The target is the leucine-responsive regulatory protein from Alphaproteobacteria.

Target sequence: MEFSDQDIRILREVQRDSSASLAELSERCRIPQSTLWRRLNDLEAAGLVKGRVALLDPAKLHLKLVVFANVSLRDHSEQAVSEFAAVVSAHPEIMECHAVSGASDYILKIRVRDVEAYERFMTHTLLRNRHVGAVHSSFGLRELKYTTQLPI

Starting minibinder sequence: MIKLKWLVSPDGDPGNPATGTLELDEKLSPDEKKALTRKMAEAFAKKEGVGVVVKFWFDPELNVIIVIIYFTFKLPSGEPAIEPNFLRIDLPSN

This is the structural model for those sequences.
Amino acid sequence: MEFSDQDIRILREVQRDSSASLAELSERCRIPQSTLWRRLNDLEAAGLVKGRVALLDPAKLHLKLVVFANVSLRDHSEQAVSEFAAVVSAHPEIMECHAVSGASDYILKIRVRDVEAYERFMTHTLLRNRHVGAVHSSFGLRELKYTTQLPI
Amino acid sequence: MIKLKWLVSPDGDPGNPATGTLELDEKLSPDEKKALTRKMAEAFAKKEGVGVVVKFWFDPELNVIIVIIYFTFKLPSGEPAIEPNFLRIDLPSN
Repeated sequence: MEFSDQDIRILREVQRDSSASLAELSERCRIPQSTLWRRLNDLEAAGLVKGRVALLDPAKLHLKLVVFANVSLRDHSEQAVSEFAAVVSAHPEIMECHAVSGASDYILKIRVRDVEAYERFMTHTLLRNRHVGAVHSSFGLRELKYTTQLPI
Repeated sequence: MIKLKWLVSPDGDPGNPATGTLELDEKLSPDEKKALTRKMAEAFAKKEGVGVVVKFWFDPELNVIIVIIYFTFKLPSGEPAIEPNFLRIDLPSN
């Protein structure tokens, strides 16, 4: 699917603030409302907008600790991967899970209240999985940048 | 190469190594403890810092030891911090 410069302008504004009215988006994109409505519907029908969510402040919800956990599995069979993925999917503390190249197999982004909660979570969930061998933790000390906006 | 210091207390007290591992001492011979130390050093060879406290969780249903290694580091402020890392060890069946 090919995207015009106009399409990209629309997507830029939508990803910045998806709660903006059609009139607000029209003004920001410099596109007549009728054209914007039609193009946005086409882009959404193509599956480019995966969803709309609110972004919450984790500090105000007392979820102060972010851990980047590098997980090594003992084997890489389809069964081991499937079982590990099921554990990841079942636990909302795991915000992200990426298969990575390098010394570890996966990197997880985990958000919990504190170190005690992290330790309890890991020992009662992930480390109970028979395919998990080791976990190397890196604490998130300061979030210098976070964005959902793609560089388009 | 990391340097490991065997401490059995989850409180981070290096002078009280026996508190958290009494059940584990019944499960592991001296040779097995040596092998575990080698496994930990190998698993975390690339980790910077010194392992200060080692905590063991024995799960009798799974027949496993979950090892927690706390590595120390300094925050940019200069304050000390502790970072838990994990190793799962399956024990042989009887």

All structures and binding outcomes here are computed predictions, not measurements.

## Mutant 1: F44Y+F86V

F44Y+F86V is predicted to bind far more loosely than the starting design, which is the first incumbent. Binder F44 rests against target H136, while binder F86 sits among target Y118, E119, M122, T123, L127 and V135. The mutant has no reliable modelled placement. Valine is plausibly too small for this largely nonpolar site, although its effect cannot be separated from that of F44Y.

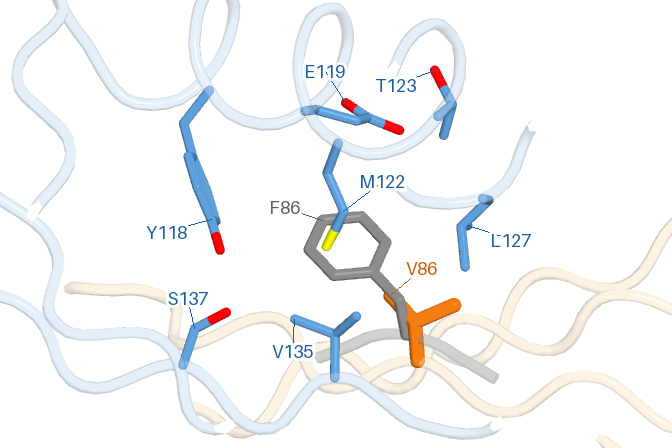
F86V is shown with the old side chain gray, the new one orange, and target residues including Y118, M122, L127 and V135 blue. In every panel, a dashed line is a polar contact in that particular model; the description keeps to bonds found in a majority of the models.

## Mutant 2: L62F+E83K

For L62F+E83K, predicted binding goes down. In the incumbent, loop residue L62 leans on target R128, and strand residue E83 contacts target S137 and F139, hydrogen bonding to the latter's backbone. The mutant's position on the target is uncertain, so either the bulkier ring or the charge reversal could be responsible.

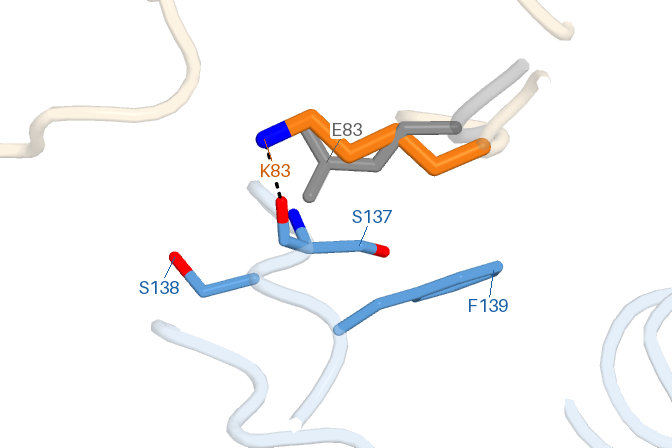
E83K is shown beside target S137, S138 and F139.

## Mutant 3: E83Q+R88Q

Given E83Q+R88Q, the mutant is expected to fall short of the incumbent. Binder R88 hydrogen bonds to the backbone of target L127 and R128 and lies against L127 and R130. A shorter, neutral glutamine may not reach these partners. No dependable complex is available to check this, and binder position 83 loses its charge at the same time.

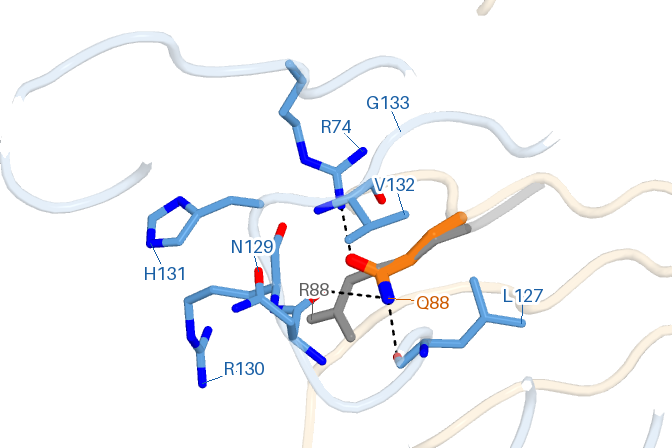
R88Q is shown with target residues including R74, L127, R130 and G133.

## Mutant 4: I68V+E83L

With I68V+E83L in place, modelled binding is weaker than the incumbent's. Binder I68 touches E119 and T123 on the target helix, and valine offers them less surface. Leucine at binder position 83 cannot make glutamate's side-chain hydrogen bond to target F139. Both explanations are tentative because the new contacts are unresolved.

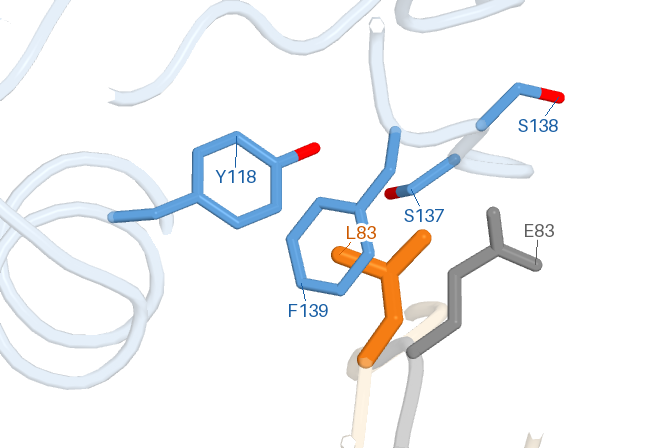
E83L is shown near target Y118, S137, S138 and F139.

## Mutant 5: Y70N+N85Q

Y70N+N85Q is predicted to be a much looser binder than the incumbent. Binder Y70 lies against target E119 and hydrogen bonds to it, while binder N85 contacts target H136 and bonds to the backbone of S137. Shortening one side chain and lengthening the other could misplace both polar groups, though the mutant cannot be positioned with confidence.

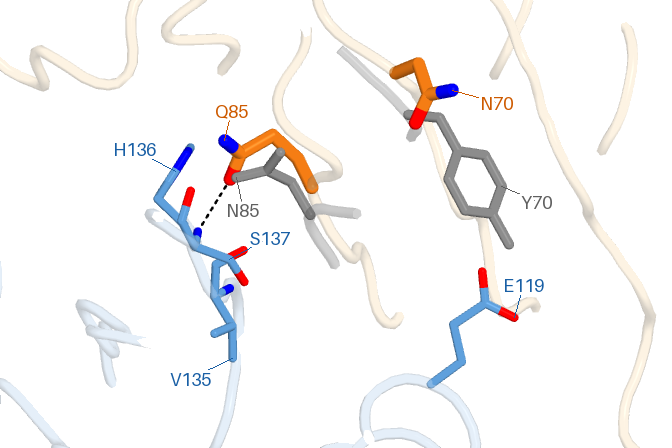
N85Q and Y70N are shown with target E119, V135, H136 and S137.

## Mutant 6: F86W+R88P

For F86W+R88P, computed binding drops sharply. Binder F86 and R88 pair, backbone to backbone, with target V135 and G133. Proline lacks an amide hydrogen and tends to disrupt such strand pairing, while tryptophan may crowd the phenylalanine site. Without a trustworthy model of the complex, neither can be singled out.

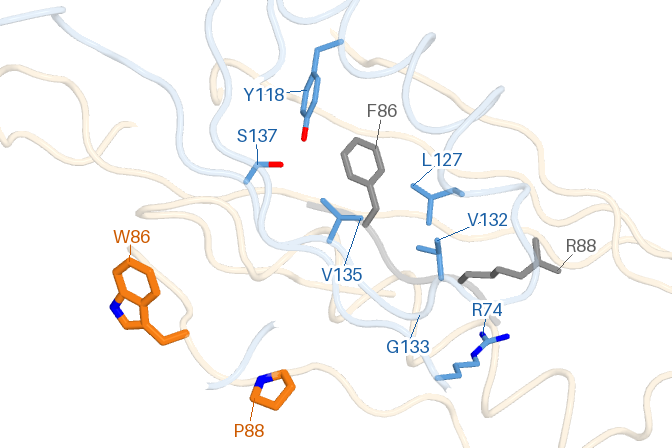
F86W+R88P is overlaid on the incumbent's pose, near target residues including Y118, L127, G133 and V135.

## Mutant 7: F73Y+R88K

Given F73Y+R88K, binding is expected to fall below the incumbent's. Binder F73 contacts target L141, so tyrosine brings a hydroxyl toward a nonpolar partner. Lysine keeps the charge of binder R88 but gives up its branched hydrogen-bonding group. The mutant's binding mode is unclear, leaving the cause open.

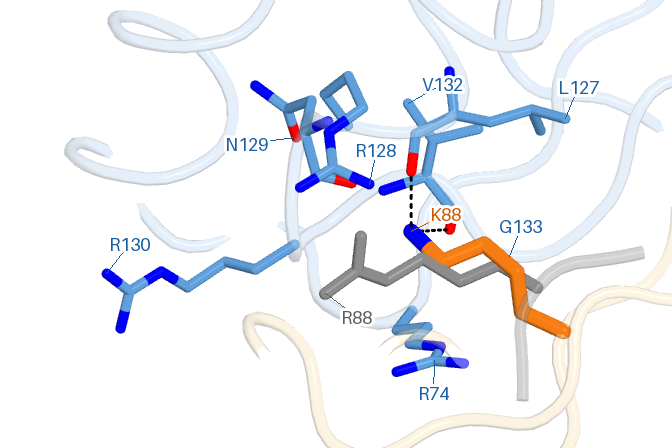
R88K is shown with target residues including R74, L127, R128 and R130.

## Mutant 8: P84Y+D90Y

With P84Y+D90Y in place, predicted binding is far weaker. Binder P84 fits against target V115, Y118 and F139, and binder D90 forms a salt bridge with target R74. Tyrosine may be too large for the first site and lacks the charge for the second. No reliable placement distinguishes these possibilities, and the starting design remains the incumbent.

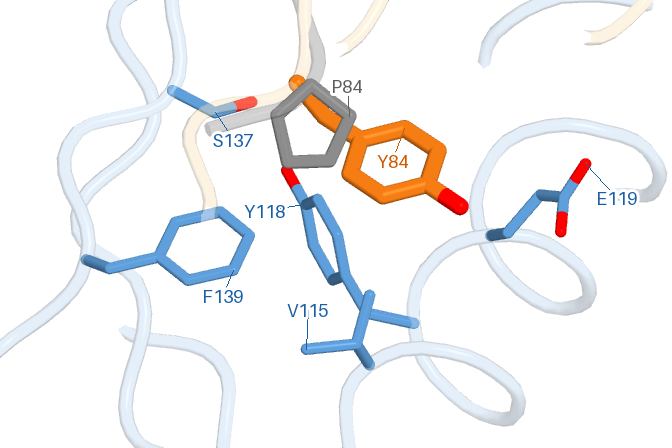
P84Y is shown among target V115, Y118, E119, S137 and F139.

## Mutant 9: E83Q+P84A

E83Q+P84A is predicted to bind far more tightly and becomes the incumbent. Binder Q83 only grazes target S137, S138 and F139, losing glutamate's hydrogen bond. Binder A84 gives up proline's contacts with target V115 and Y118, still touches F139, and pairs backbone to backbone with S137. Alanine's amide hydrogen may allow better strand pairing, but the mutations are not tested separately.

Elsewhere, binder L7, Y70 and E79 gain contacts with target H136, V115 and L141, respectively. Binder helix residues A43, F44 and K47 lose theirs with target H136 and S137.

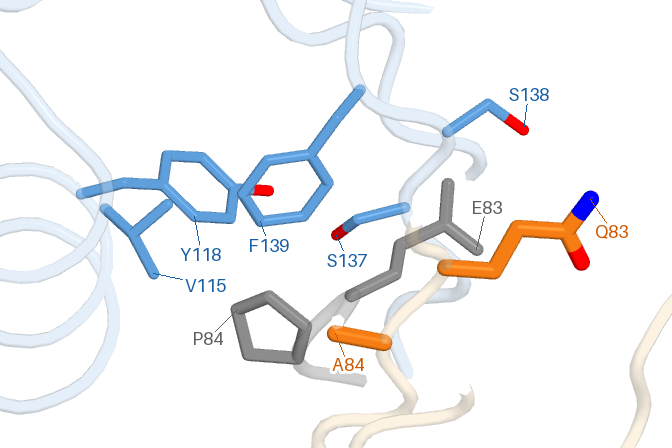
P84A and E83Q are shown with target V115, Y118, S137, S138 and F139.

## Mutant 10: Q83E+R88K

For Q83E+R88K, predicted binding falls steeply from the new incumbent. The restored binder E83 remains as marginal as glutamine and does not recover its hydrogen bond. Binder K88 bonds to the backbone of target L127, N129 and V132, whereas arginine bonds to L127 and R128. It stays near the like charge of target R74 and loses the pairing with G133. Binder L7, W57 and I66 also shed contacts, so the damage may be spread across the interface.

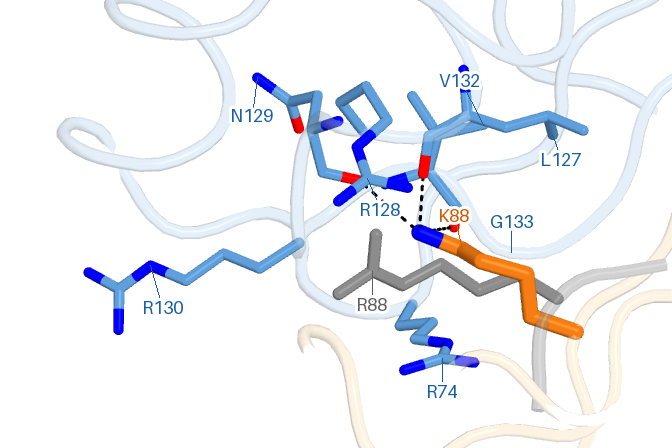
R88K is shown beside target residues including R74, L127, N129 and V132.

## Mutant 11: I66S+Y70N

Given I66S+Y70N, the mutant is expected to fall far short of the incumbent. Binder I66 covers target T123 and L127, and binder Y70 touches target V115 while hydrogen bonding to E119. Smaller polar side chains probably leave this helix poorly covered, although the new geometry is uncertain. Both mutants containing Y70N fare much worse, but each carries a second mutation.

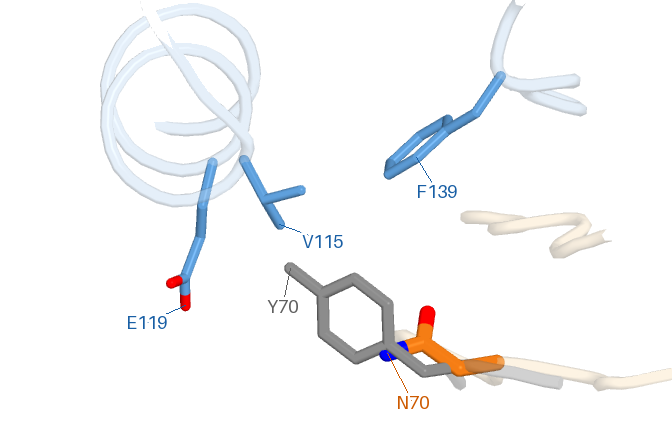
Y70N is shown with target V115, E119 and F139.

## Mutant 12: M40E+R88K

With M40E+R88K in place, modelled binding is far stronger, and both mutations join E83Q+P84A in the incumbent. Binder helix position 40 has no persistent target contact before or after. Binder K88 again bonds to the backbone of target L127, N129 and V132, and touches R74 without the close approach of like charges. Binder K55, L62 and F86 gain contacts with target E119, R130 and V135, while some packing along binder residues 85 to 87 is lost.

R88K also occurs in mutants 7 and 10, so lysine does not guarantee improvement. An indirect contribution from M40E is possible, but the contacts do not establish one.

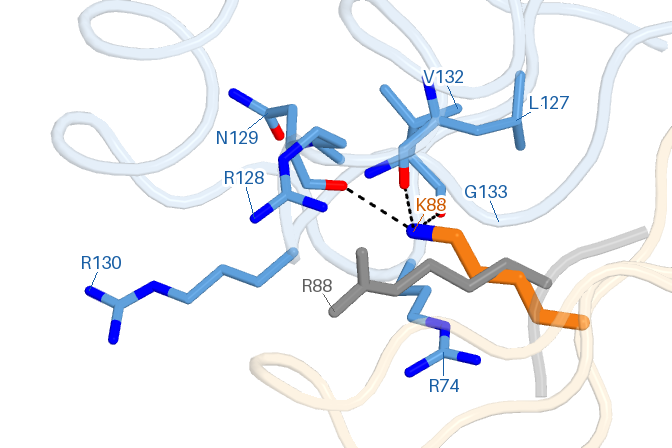
R88K is shown among target residues including R74, L127, N129 and V132.

## Mutant 13: Y70V+D90V

Y70V+D90V is predicted to bind more loosely than the incumbent. Binder V70 loses tyrosine's contacts with target V115 and E119, and binder V90 merely brushes target R74 where aspartate forms a salt bridge. Valine suits a strand but apparently lacks the reach and polarity useful here. Binder W57 also loses contact with target T123, and a new hydrogen bond from binder Q83 to target S138 does not appear to compensate.

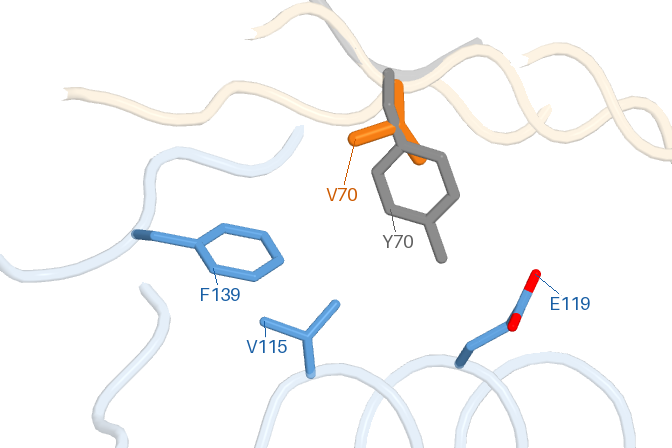
Y70V is shown with target V115, E119 and F139.

## Mutant 14: E26D+P30D

For E26D+P30D, predicted binding stays about level, and the incumbent is retained. Binder position 26 lies in a loop and position 30 in a helix. Neither keeps contact with the target in either form, which is consistent with the neutral result.

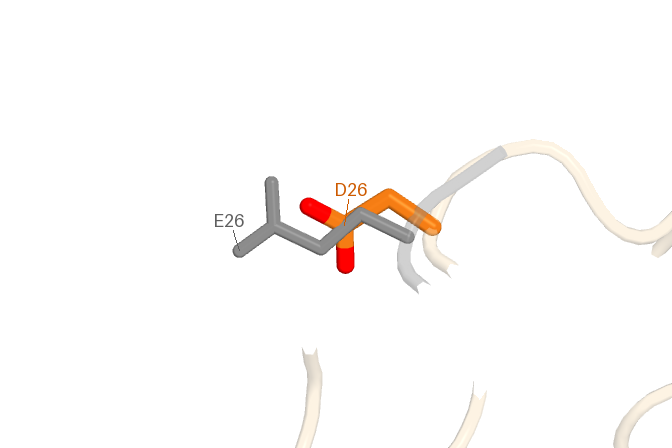
E26D is shown with no target residue close enough to draw.

## Mutant 15: E61D+P80E

Given E61D+P80E, the mutant is expected to roughly equal the incumbent, and neither mutation is carried forward. Binder D61 preserves glutamate's salt bridge with target R128, suggesting that this loop tolerates either acid. Binder position 80 only skims target L141 as either proline or glutamate.

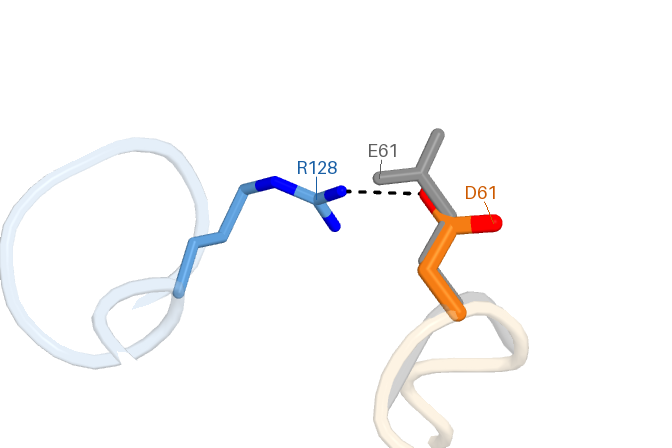
E61D is shown beside target R128.

## Final design

The best design overall is mutant 12, which carries M40E+E83Q+P84A+R88K and is predicted to bind far more strongly than the start, with a confidently modelled interface.

Final sequence: MIKLKWLVSPDGDPGNPATGTLELDEKLSPDEKKALTRKEAEAFAKKEGVGVVVKFWFDPELNVIIVIIYFTFKLPSGEPAIQANFLKIDLPSN

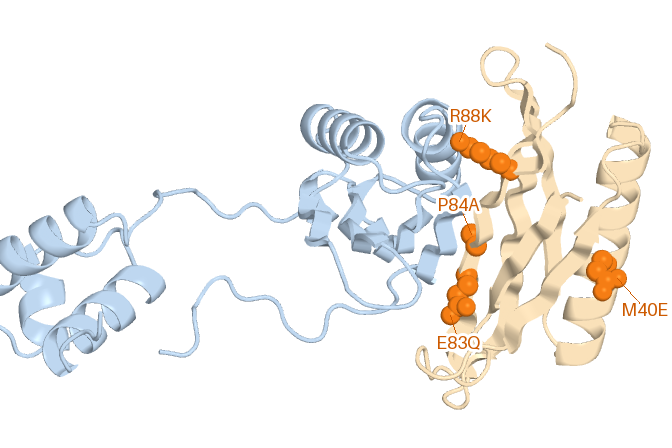
The final complex is shown with the target pale blue, the binder pale orange, and side chains that differ from the start as orange spheres.

## What the target wants

The predictions favor a binder strand that pairs with the target's strand, with binder I82, A84 and F86 bonded to the backbone of target F139, S137 and V135. Alanine at 84 together with glutamine at 83 is strongly preferred to the starting proline and glutamate.

Beside this pairing, the favored design covers the target helix with substantial nonpolar side chains. Binder F86 meets target Y118, M122 and L127, supported by binder W57, I66 and I68, while binder Y70 supplies both a ring for target V115 and a hydrogen bond to E119. Complementary charges border this core: binder K55 pairs with target E119, D59 and E61 with target R128, E79 with target R142, and D90 with target R74. Binder position 88 suits a long hydrogen-bond donor that reaches the target backbone near L127, with lysine favored only alongside M40E among the combinations tried.

The predictions argue against proline at binder positions 84 and 88, a bulky residue at 84, resizing F86, shortening I66, I68 or Y70, and removing the acid at 90. Each caution is inferred from paired mutations. The changes tried at binder positions 26, 30, 61 and 80 make little predicted difference.